# A nanobody interface with a Streptomyces DUF7674 protein

The starting design was a nanobody (VHH) that sat with its CDR3 mainly against the helices of its target, a DUF7674 domain-containing protein from Streptomyces, and its framework against an adjoining loop.

Target sequence: MNEDQFFHGLLQNFPQLESLHAEHVEFYEEFLSHVFLADVVRWAVGLFSEAGQSSTEEATGIRLIDFIEDAYVHGDCAVRELVRVSFVENLPYSGQEGFRIREHLTGNLRKMFTER

Starting design: QVQLQESGGGLVQAGGSLRLSCTTSGFTLDNAVLSWFRQAPGEEREFVGAIRWSDGKTDYADSVKGRFTISRDNAKNTFYLQMNSLKTEDTAVYYCAANEGRRPSRSFFVPIQYWGQGTQVTVSS

Modelled complex:
């Protein structure tokens, strides 16, 4: 799986990201993969916010985490770098809103999060 | 070329005060979120507080709320951490951090693009 396949799958599986993608391309006039994935992290963290918590939002967030883990396992070097540098490194720190997302990290994502 | 430079760390007795500074250069502050973090030996890096440059609003971790204050000087591209009523558990390396932001942020949670080198704060009993 290369970067193009990764983002195609991401947008297919999470239609909620279509407006974020459209805003990104409109603003930058190109697709910046690392910047877009960092914005996806911001969106994902919001799904675990105390103020907006629902079982539907949390389930969507868990599905995203599973999608990213699967992408790391089956991705090429570029996708693995994307996941490490722009997803895991940008997860919230202790004391930040949405830190509960760490409770759902498993496999490679959890290992990378612990080692950051 | 982006730079974040902390200064003002040092040794202080419990109950005392210190003021940290972070001077920024090489990026646009208009949409930026600037933050302070800290890390004690053997612990994970911890959020202390943030300032949203567009409106000057701040947010703080519960452990420092009421004791620490973040402020800014727009003219110097510098923001500060005023630490009062210091406790021994505040001992850590303090880092400033930044997200430049391409658009206004509604949240203080932002991915960190740039880190400073850190400055040591030691609170003795």
């Amino acid at each position: 799986m290369n970067e193009d396949q990764f983002f195609h799958g991401l947008l297919q599986n999470f239609p909620q990201l279509e407006s974020l993608h459209a805003e990104h391309v409109e603003f930058y006039e190109e697709f910046l993969s690392h910047v877009f994935l960092a914005d996806v992290v911001r969106w994902a963290v919001g799904l675990f916010s105390e103020a907006g918590q629902s079982s539907t939002e949390e389930a969507t967030g868990i599905r995203l985490i599973d999608f990213i883990e699967d992408a790391y396992v089956h991705g090429d070097c570029a996708v693995r770098e994307l996941v490490r540098v722009s997803f895991v490194e940008n997860l919230p720190y202790s004391g930040q809103e949405g830190f509960r997302i760490r409770e759902h990290l498993t496999g490679n994502l959890r290992k990378m999060f612990t080692e950051r | 070329q982006v730079q974040l430079q902390e200064s003002g760390g040092g040794l202080v007795q419990a109950g005392g005060s210190l003021r940290l500074s972070c001077t920024t250069s090489g990026f646009t502050l208009d949409n930026a979120v600037l933050s302070w973090f800290r890390q004690a030996p053997g612990e994970e890096r911890e959020f202390v507080g943030a300032i949203r440059w567009s409106d000057g609003k701040t947010d703080y971790a519960d452990s420092v709320k009421g004791r620490f204050t973040i402020s800014r000087d727009n003219a110097k591209n510098t923001f500060y951490l005023q630490m009062n009523s210091l406790k021994t558990e505040d001992t850590a390396v303090y880092y400033c951090a930044a997200n430049e932001g391409r658009r206004p942020s509604r949240s203080f949670f932002v991915p960190i693009q740039y880190w400073g080198q850190g400055t040591q704060v030691t609170v003795s009993s």

None of these binders was made or assayed; all structures and binding effects are predictions. Residues are numbered sequentially, not by an antibody scheme.

Framework residues Phe37, Glu44, Arg45, Phe47 and Trp115 covered the target loop from Tyr93 to Gln96, with a main-chain hydrogen bond joining Phe47 to target Ser94. In CDR3, Arg102 lay against target Tyr28, Arg103 formed a salt bridge with target Glu23, Phe109 met target Val45 and Gln96, and Pro111 rested on target Asn90.

## CDR3 along the target helices

The first candidate, N99E + V110E, was predicted to impair binding severely. Binder Asn99 had lacked a stable partner and Val110 had only grazed target Arg42, yet the variant could not be placed reliably. Those sparse contacts did not explain the loss.

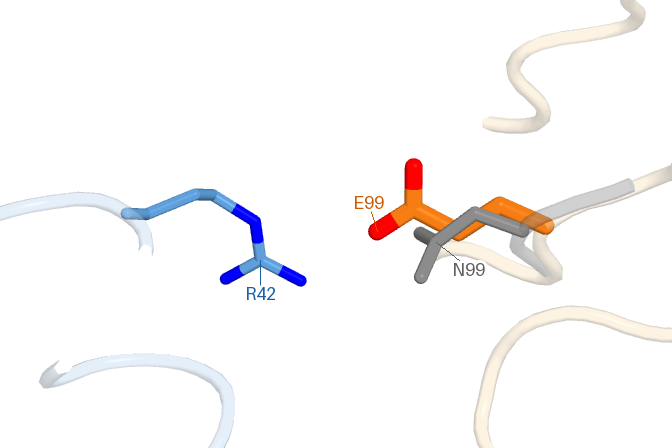
N99E near target Arg42, overlaid on the earlier pose, with the old side chain gray, the new one orange and target residues blue. The close-ups each come from a single predicted structure, whose polar contacts are dashed; the text follows the consensus of the predictions, so the two can differ.

R102I + R103Y left predicted affinity about unchanged, so the starting design remained the incumbent. Ile102 lost target Tyr28, while Tyr103 traded the salt bridge for contact with target Tyr28, Leu32 and Val35. Binder Ser107 gained a hydrogen bond to target Arg42 and Pro111 reached target Glu89, but Trp115 left target Tyr93. Gains and losses may have cancelled.

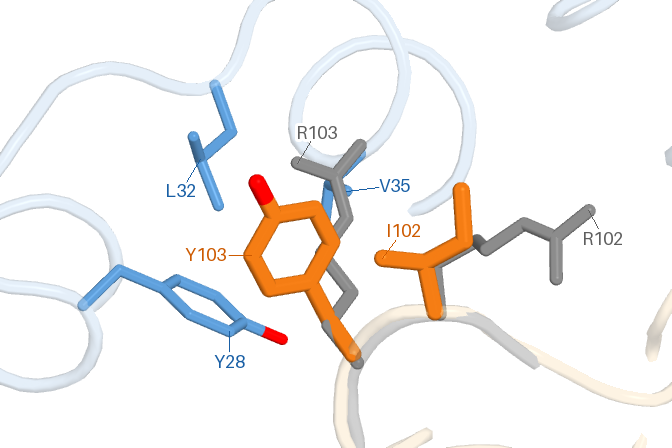
R102I + R103Y with target Tyr28, Leu32 and Val35, the old binder overlaid on the new pose.

S107N + P111Y greatly underperformed in silico and yielded no dependable pose. Binder Ser107 had made no lasting contact, whereas Pro111 had touched target Asn90. Replacing a compact, rigid proline may have distorted the loop, although the edits were not separated.

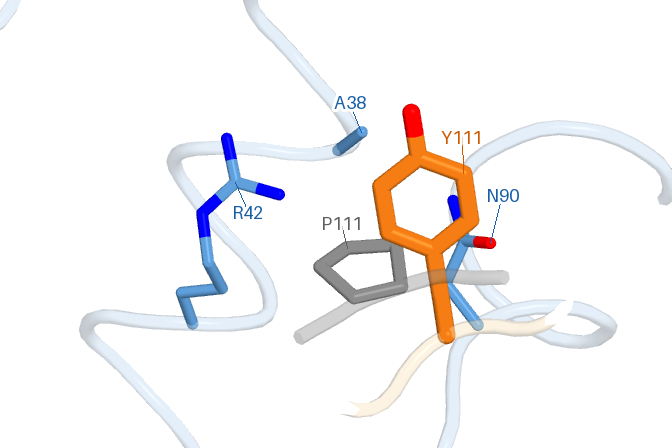
P111Y beside target Ala38, Arg42 and Asn90.

Predicted affinity fell with R102H + R103W. The arginines had engaged target Tyr28 and Glu23, and their replacements found no clear placement. Lost charge alone seemed an insufficient explanation, since R102I + R103Y had removed it without penalty.

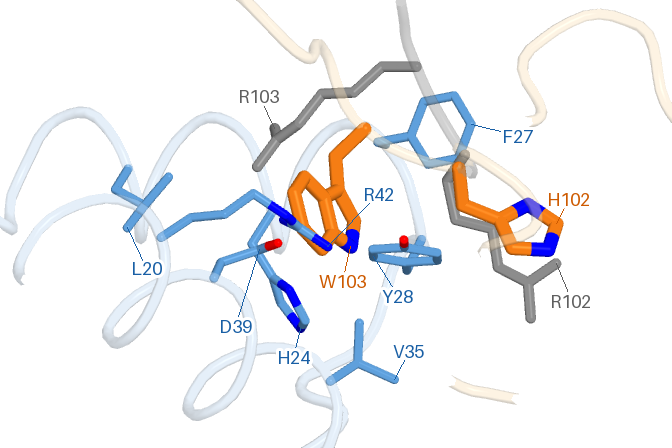
R102H + R103W overlaid on the earlier pose, near target His24, Phe27, Tyr28 and Asp39.

R102P + F109R was predicted to destabilize the complex strongly, and its binding mode was uncertain. Proline constrained the backbone near target Tyr28, while arginine put a charge where a ring had met target Val45. Either could have been responsible.

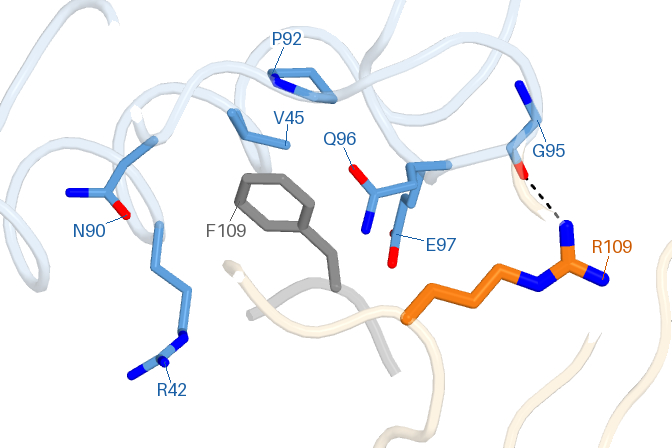
F109R among target Arg42, Val45, Pro92 and Gln96.

## Target Arg42 and the flanks of CDR3

R106Y + V110E outperformed the starting design in silico and became the incumbent. Glu110 formed a salt bridge with target Arg42, which valine had scarcely reached, and binder Arg103 gained contact with target Phe27. Position 106 had no consistent partner before or after. A polar partner for Arg42 was a plausible, though not isolated, cause, and the result cast suspicion on N99E in the first candidate.

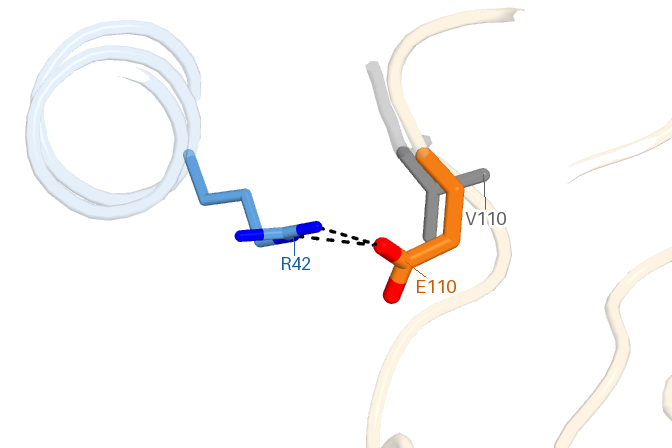
V110E beside target Arg42.

On this background, F109Q + P111Y was expected to hurt binding badly. Binder Phe109 had nestled among target Val41, Arg42, Val45, Leu91, Pro92 and Gln96, with Pro111 against target Arg42 and Asn90. The variant had no trustworthy pose; both the lost hydrophobic ring and the lost proline were suspects.

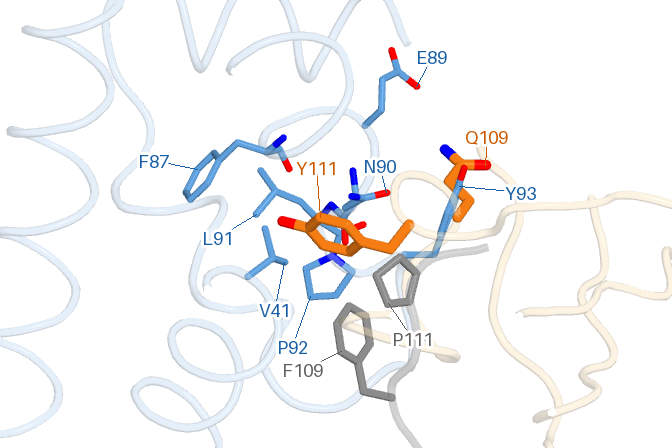
F109Q + P111Y overlaid on the earlier pose, near target Val41, Asn90, Leu91 and Pro92.

Predicted affinity rose with E100D + Q113D, and both edits were carried forward. Neither position steadily touched the target before or after, and binder Arg102 lost its hold on target Tyr28. The contacts therefore left the gain unexplained.

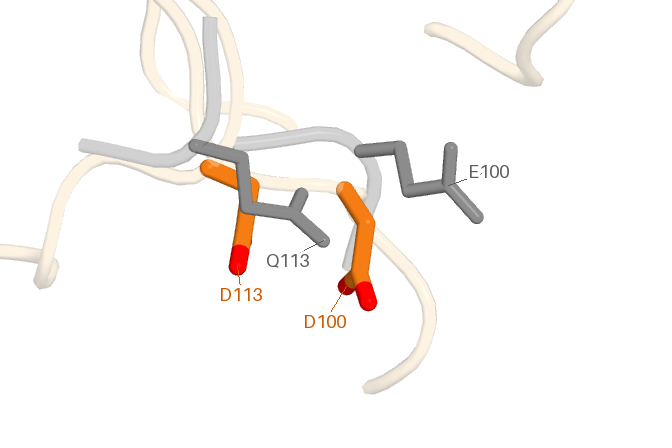
E100D + Q113D, with no target residue near enough to draw.

## The hydrophobic patch and the helix bearing target Tyr28

F109L alone underperformed the incumbent in silico. Leucine touched target Val45, Gln96 and Glu97 but gave up Val41, Arg42, Leu91 and Pro92, while binder Arg103 approached the like charge of target Arg42. Hydrophobicity was apparently insufficient without the ring's size and shape.

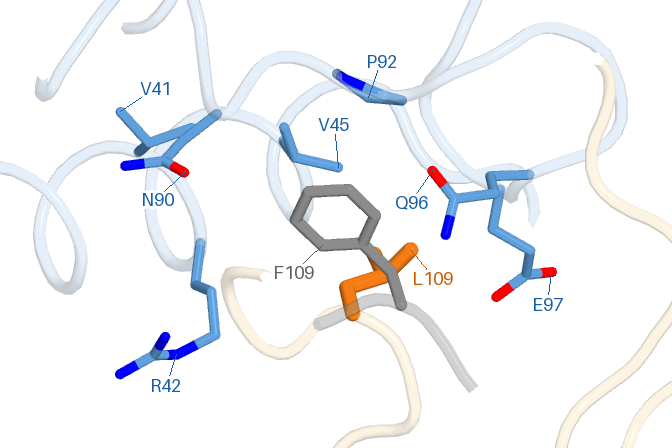
F109L among target Val41, Val45, Pro92 and Gln96.

With R103G + F109N, predicted affinity fell steeply. In the incumbent, Arg103 had leaned on target Phe27 and paired with target Asp39; glycine merely brushed Phe27 and Tyr28. Asn109 retained only target Gln96. Both sites were depleted, so neither edit could be blamed alone.

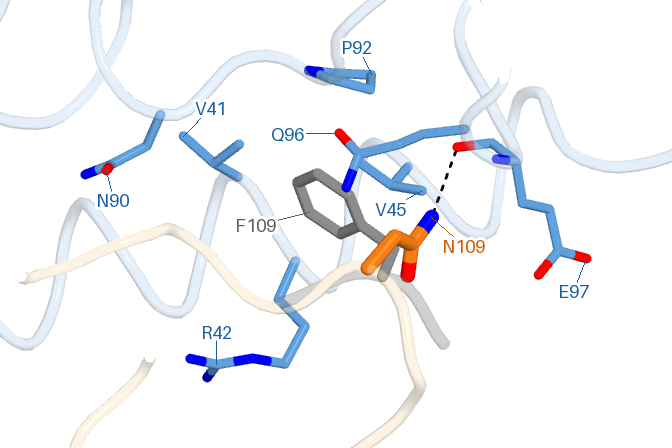
F109N with target Val41, Val45, Pro92 and Gln96.

R103P + P111N was predicted to impair binding greatly and gave no well-defined complex. It removed both the cation that had paired with target Asp39 and the proline beside target Asn90, and may also have reshaped CDR3.

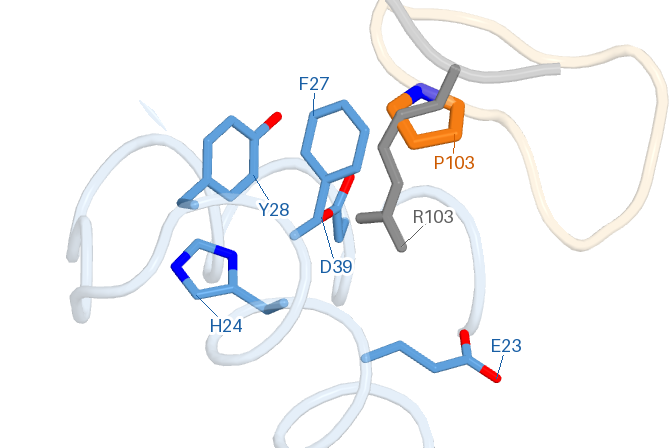
R103P near target Glu23, Phe27, Tyr28 and Asp39.

R103E + F109W underperformed by a wide margin in silico, leaving no credible pose to inspect. Glutamate may have been repelled by target Asp39, the arginine's former partner, and tryptophan may have been too bulky for the space around target Val41 and Val45.

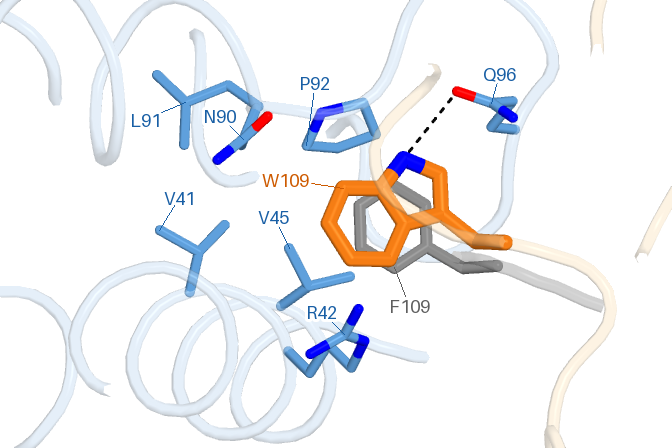
F109W among target Val41, Val45, Leu91 and Pro92.

The single edit R102D was expected to hurt binding. Arginine and aspartate alike only skimmed target Phe27 and Tyr28, but binder Arg103 now lay close to target Arg42. The cost may thus have been indirect, through repulsion between those arginines.

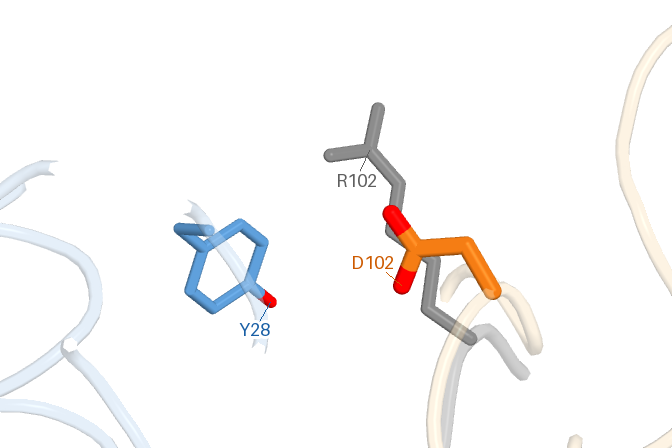
R102D beside target Tyr28.

## The CDR3 residues surrounding target Arg42

E110Q was predicted to improve binding and joined the incumbent. A hydrogen bond replaced the salt bridge to target Arg42, and binder Pro111 gained contact with target Ala38. Position 110 evidently needed no charge; a neutral amide may have satisfied the arginine at a lower desolvation cost on this acidic target.

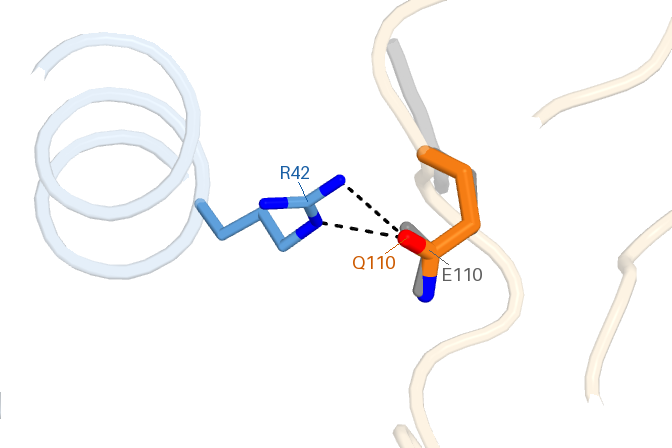
E110Q beside target Arg42.

F109D was predicted to destabilize the complex severely. The ring had contacted target Val41, Arg42, Val45, Leu91, Pro92, Gln96 and Glu97, whereas the aspartate variant had no reliable placement. This edit isolated position 109 and suggested that a short, charged side chain was poorly suited to its largely hydrophobic site.

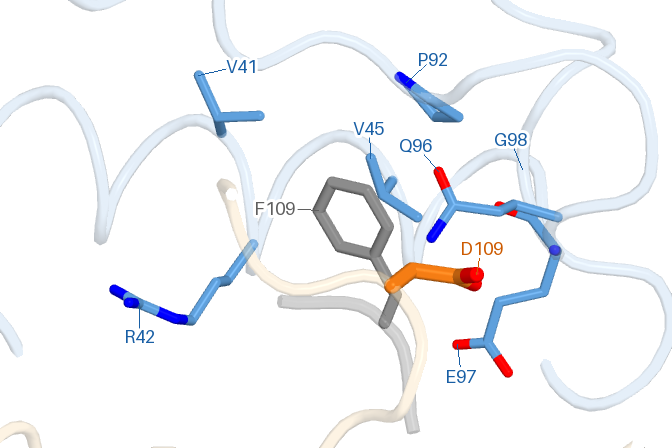
F109D overlaid on the earlier pose, near target Val41, Val45, Pro92 and Glu97.

R102I + F109D also lowered predicted affinity sharply, with the pose again unresolved. Binder Arg102 had been only marginally in touch with target Phe27 and Tyr28, and losing Phe109 was probably enough to explain the result.

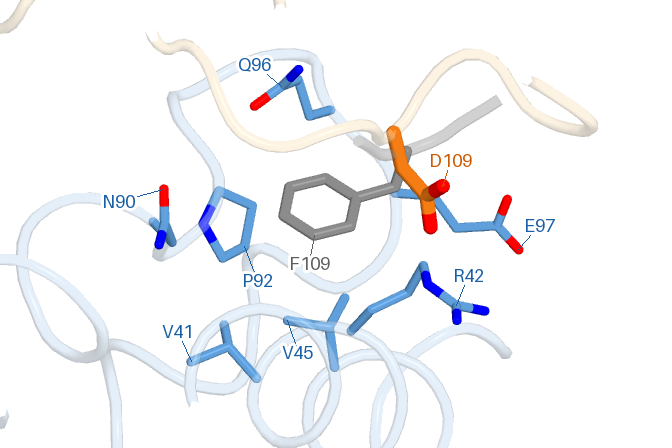
F109D among target Val41, Arg42, Val45 and Gln96.

R103P + S107R was expected to hurt binding greatly. Arg103 had formed salt bridges with target Glu23 and Asp39 while lying against Phe27 and Tyr28; proline met only target Tyr28 and Val35. Position 107 went from grazing target Glu97 to pressing on target Arg42, and binder Pro111 lost target Ala38. The missing salt bridges and the neighbouring positive charges may both have contributed.

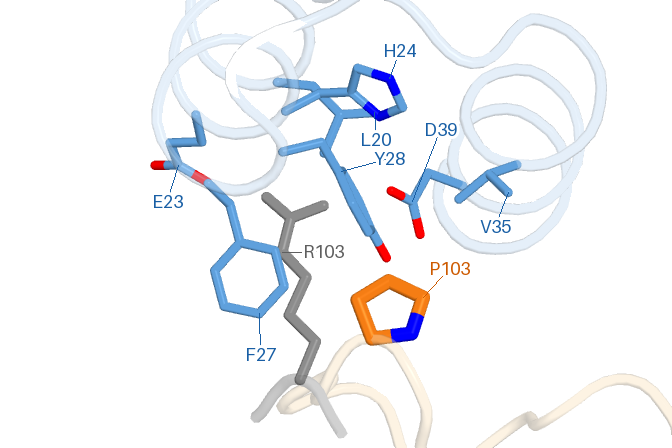
R103P with target Glu23, Tyr28, Val35 and Asp39.

## What the target wants from a binder

The best design overall carried E100D + R106Y + V110Q + Q113D. It far outperformed the starting design in silico, and its interface was modelled with confidence.

Final design: QVQLQESGGGLVQAGGSLRLSCTTSGFTLDNAVLSWFRQAPGEEREFVGAIRWSDGKTDYADSVKGRFTISRDNAKNTFYLQMNSLKTEDTAVYYCAANDGRRPSYSFFQPIDYWGQGTQVTVSS

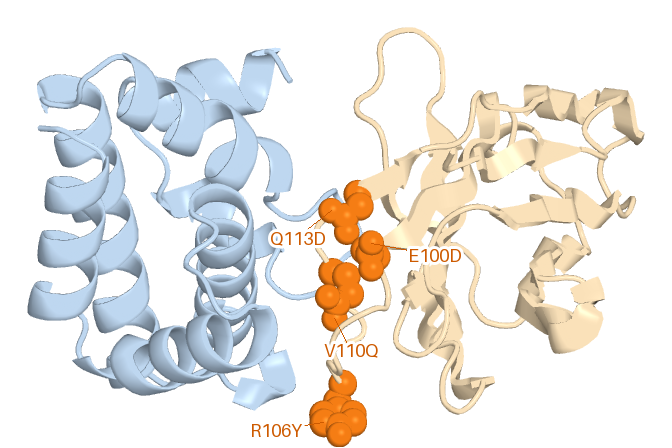
The final complex, with the target pale blue, the binder pale orange and side chains that differ from the start as orange spheres.

The predictions favored phenylalanine at binder position 109, filling the patch around target Val41, Val45, Leu91 and Pro92. Beside it they favored a polar partner for target Arg42 at 110, glutamine over glutamate, and a compact Pro111 against target Ala38, Arg42 and Asn90, although that proline was never edited alone. Binder Arg103 suited the acidic and aromatic surface of target Glu23, Asp39, Phe27 and Tyr28, though tyrosine was tolerated in one pair. The unedited framework residues Phe37, Arg45, Glu46, Phe47 and Trp115 held the target loop from Tyr93 to Gln96.

The predictions argued against leucine and especially aspartate at binder position 109, and against aspartate at 102. On the weaker evidence of paired edits, they also disfavored the other replacements tried for Phe109 and Pro111, glutamate at 99, and glycine, proline, glutamate or tryptophan at 103.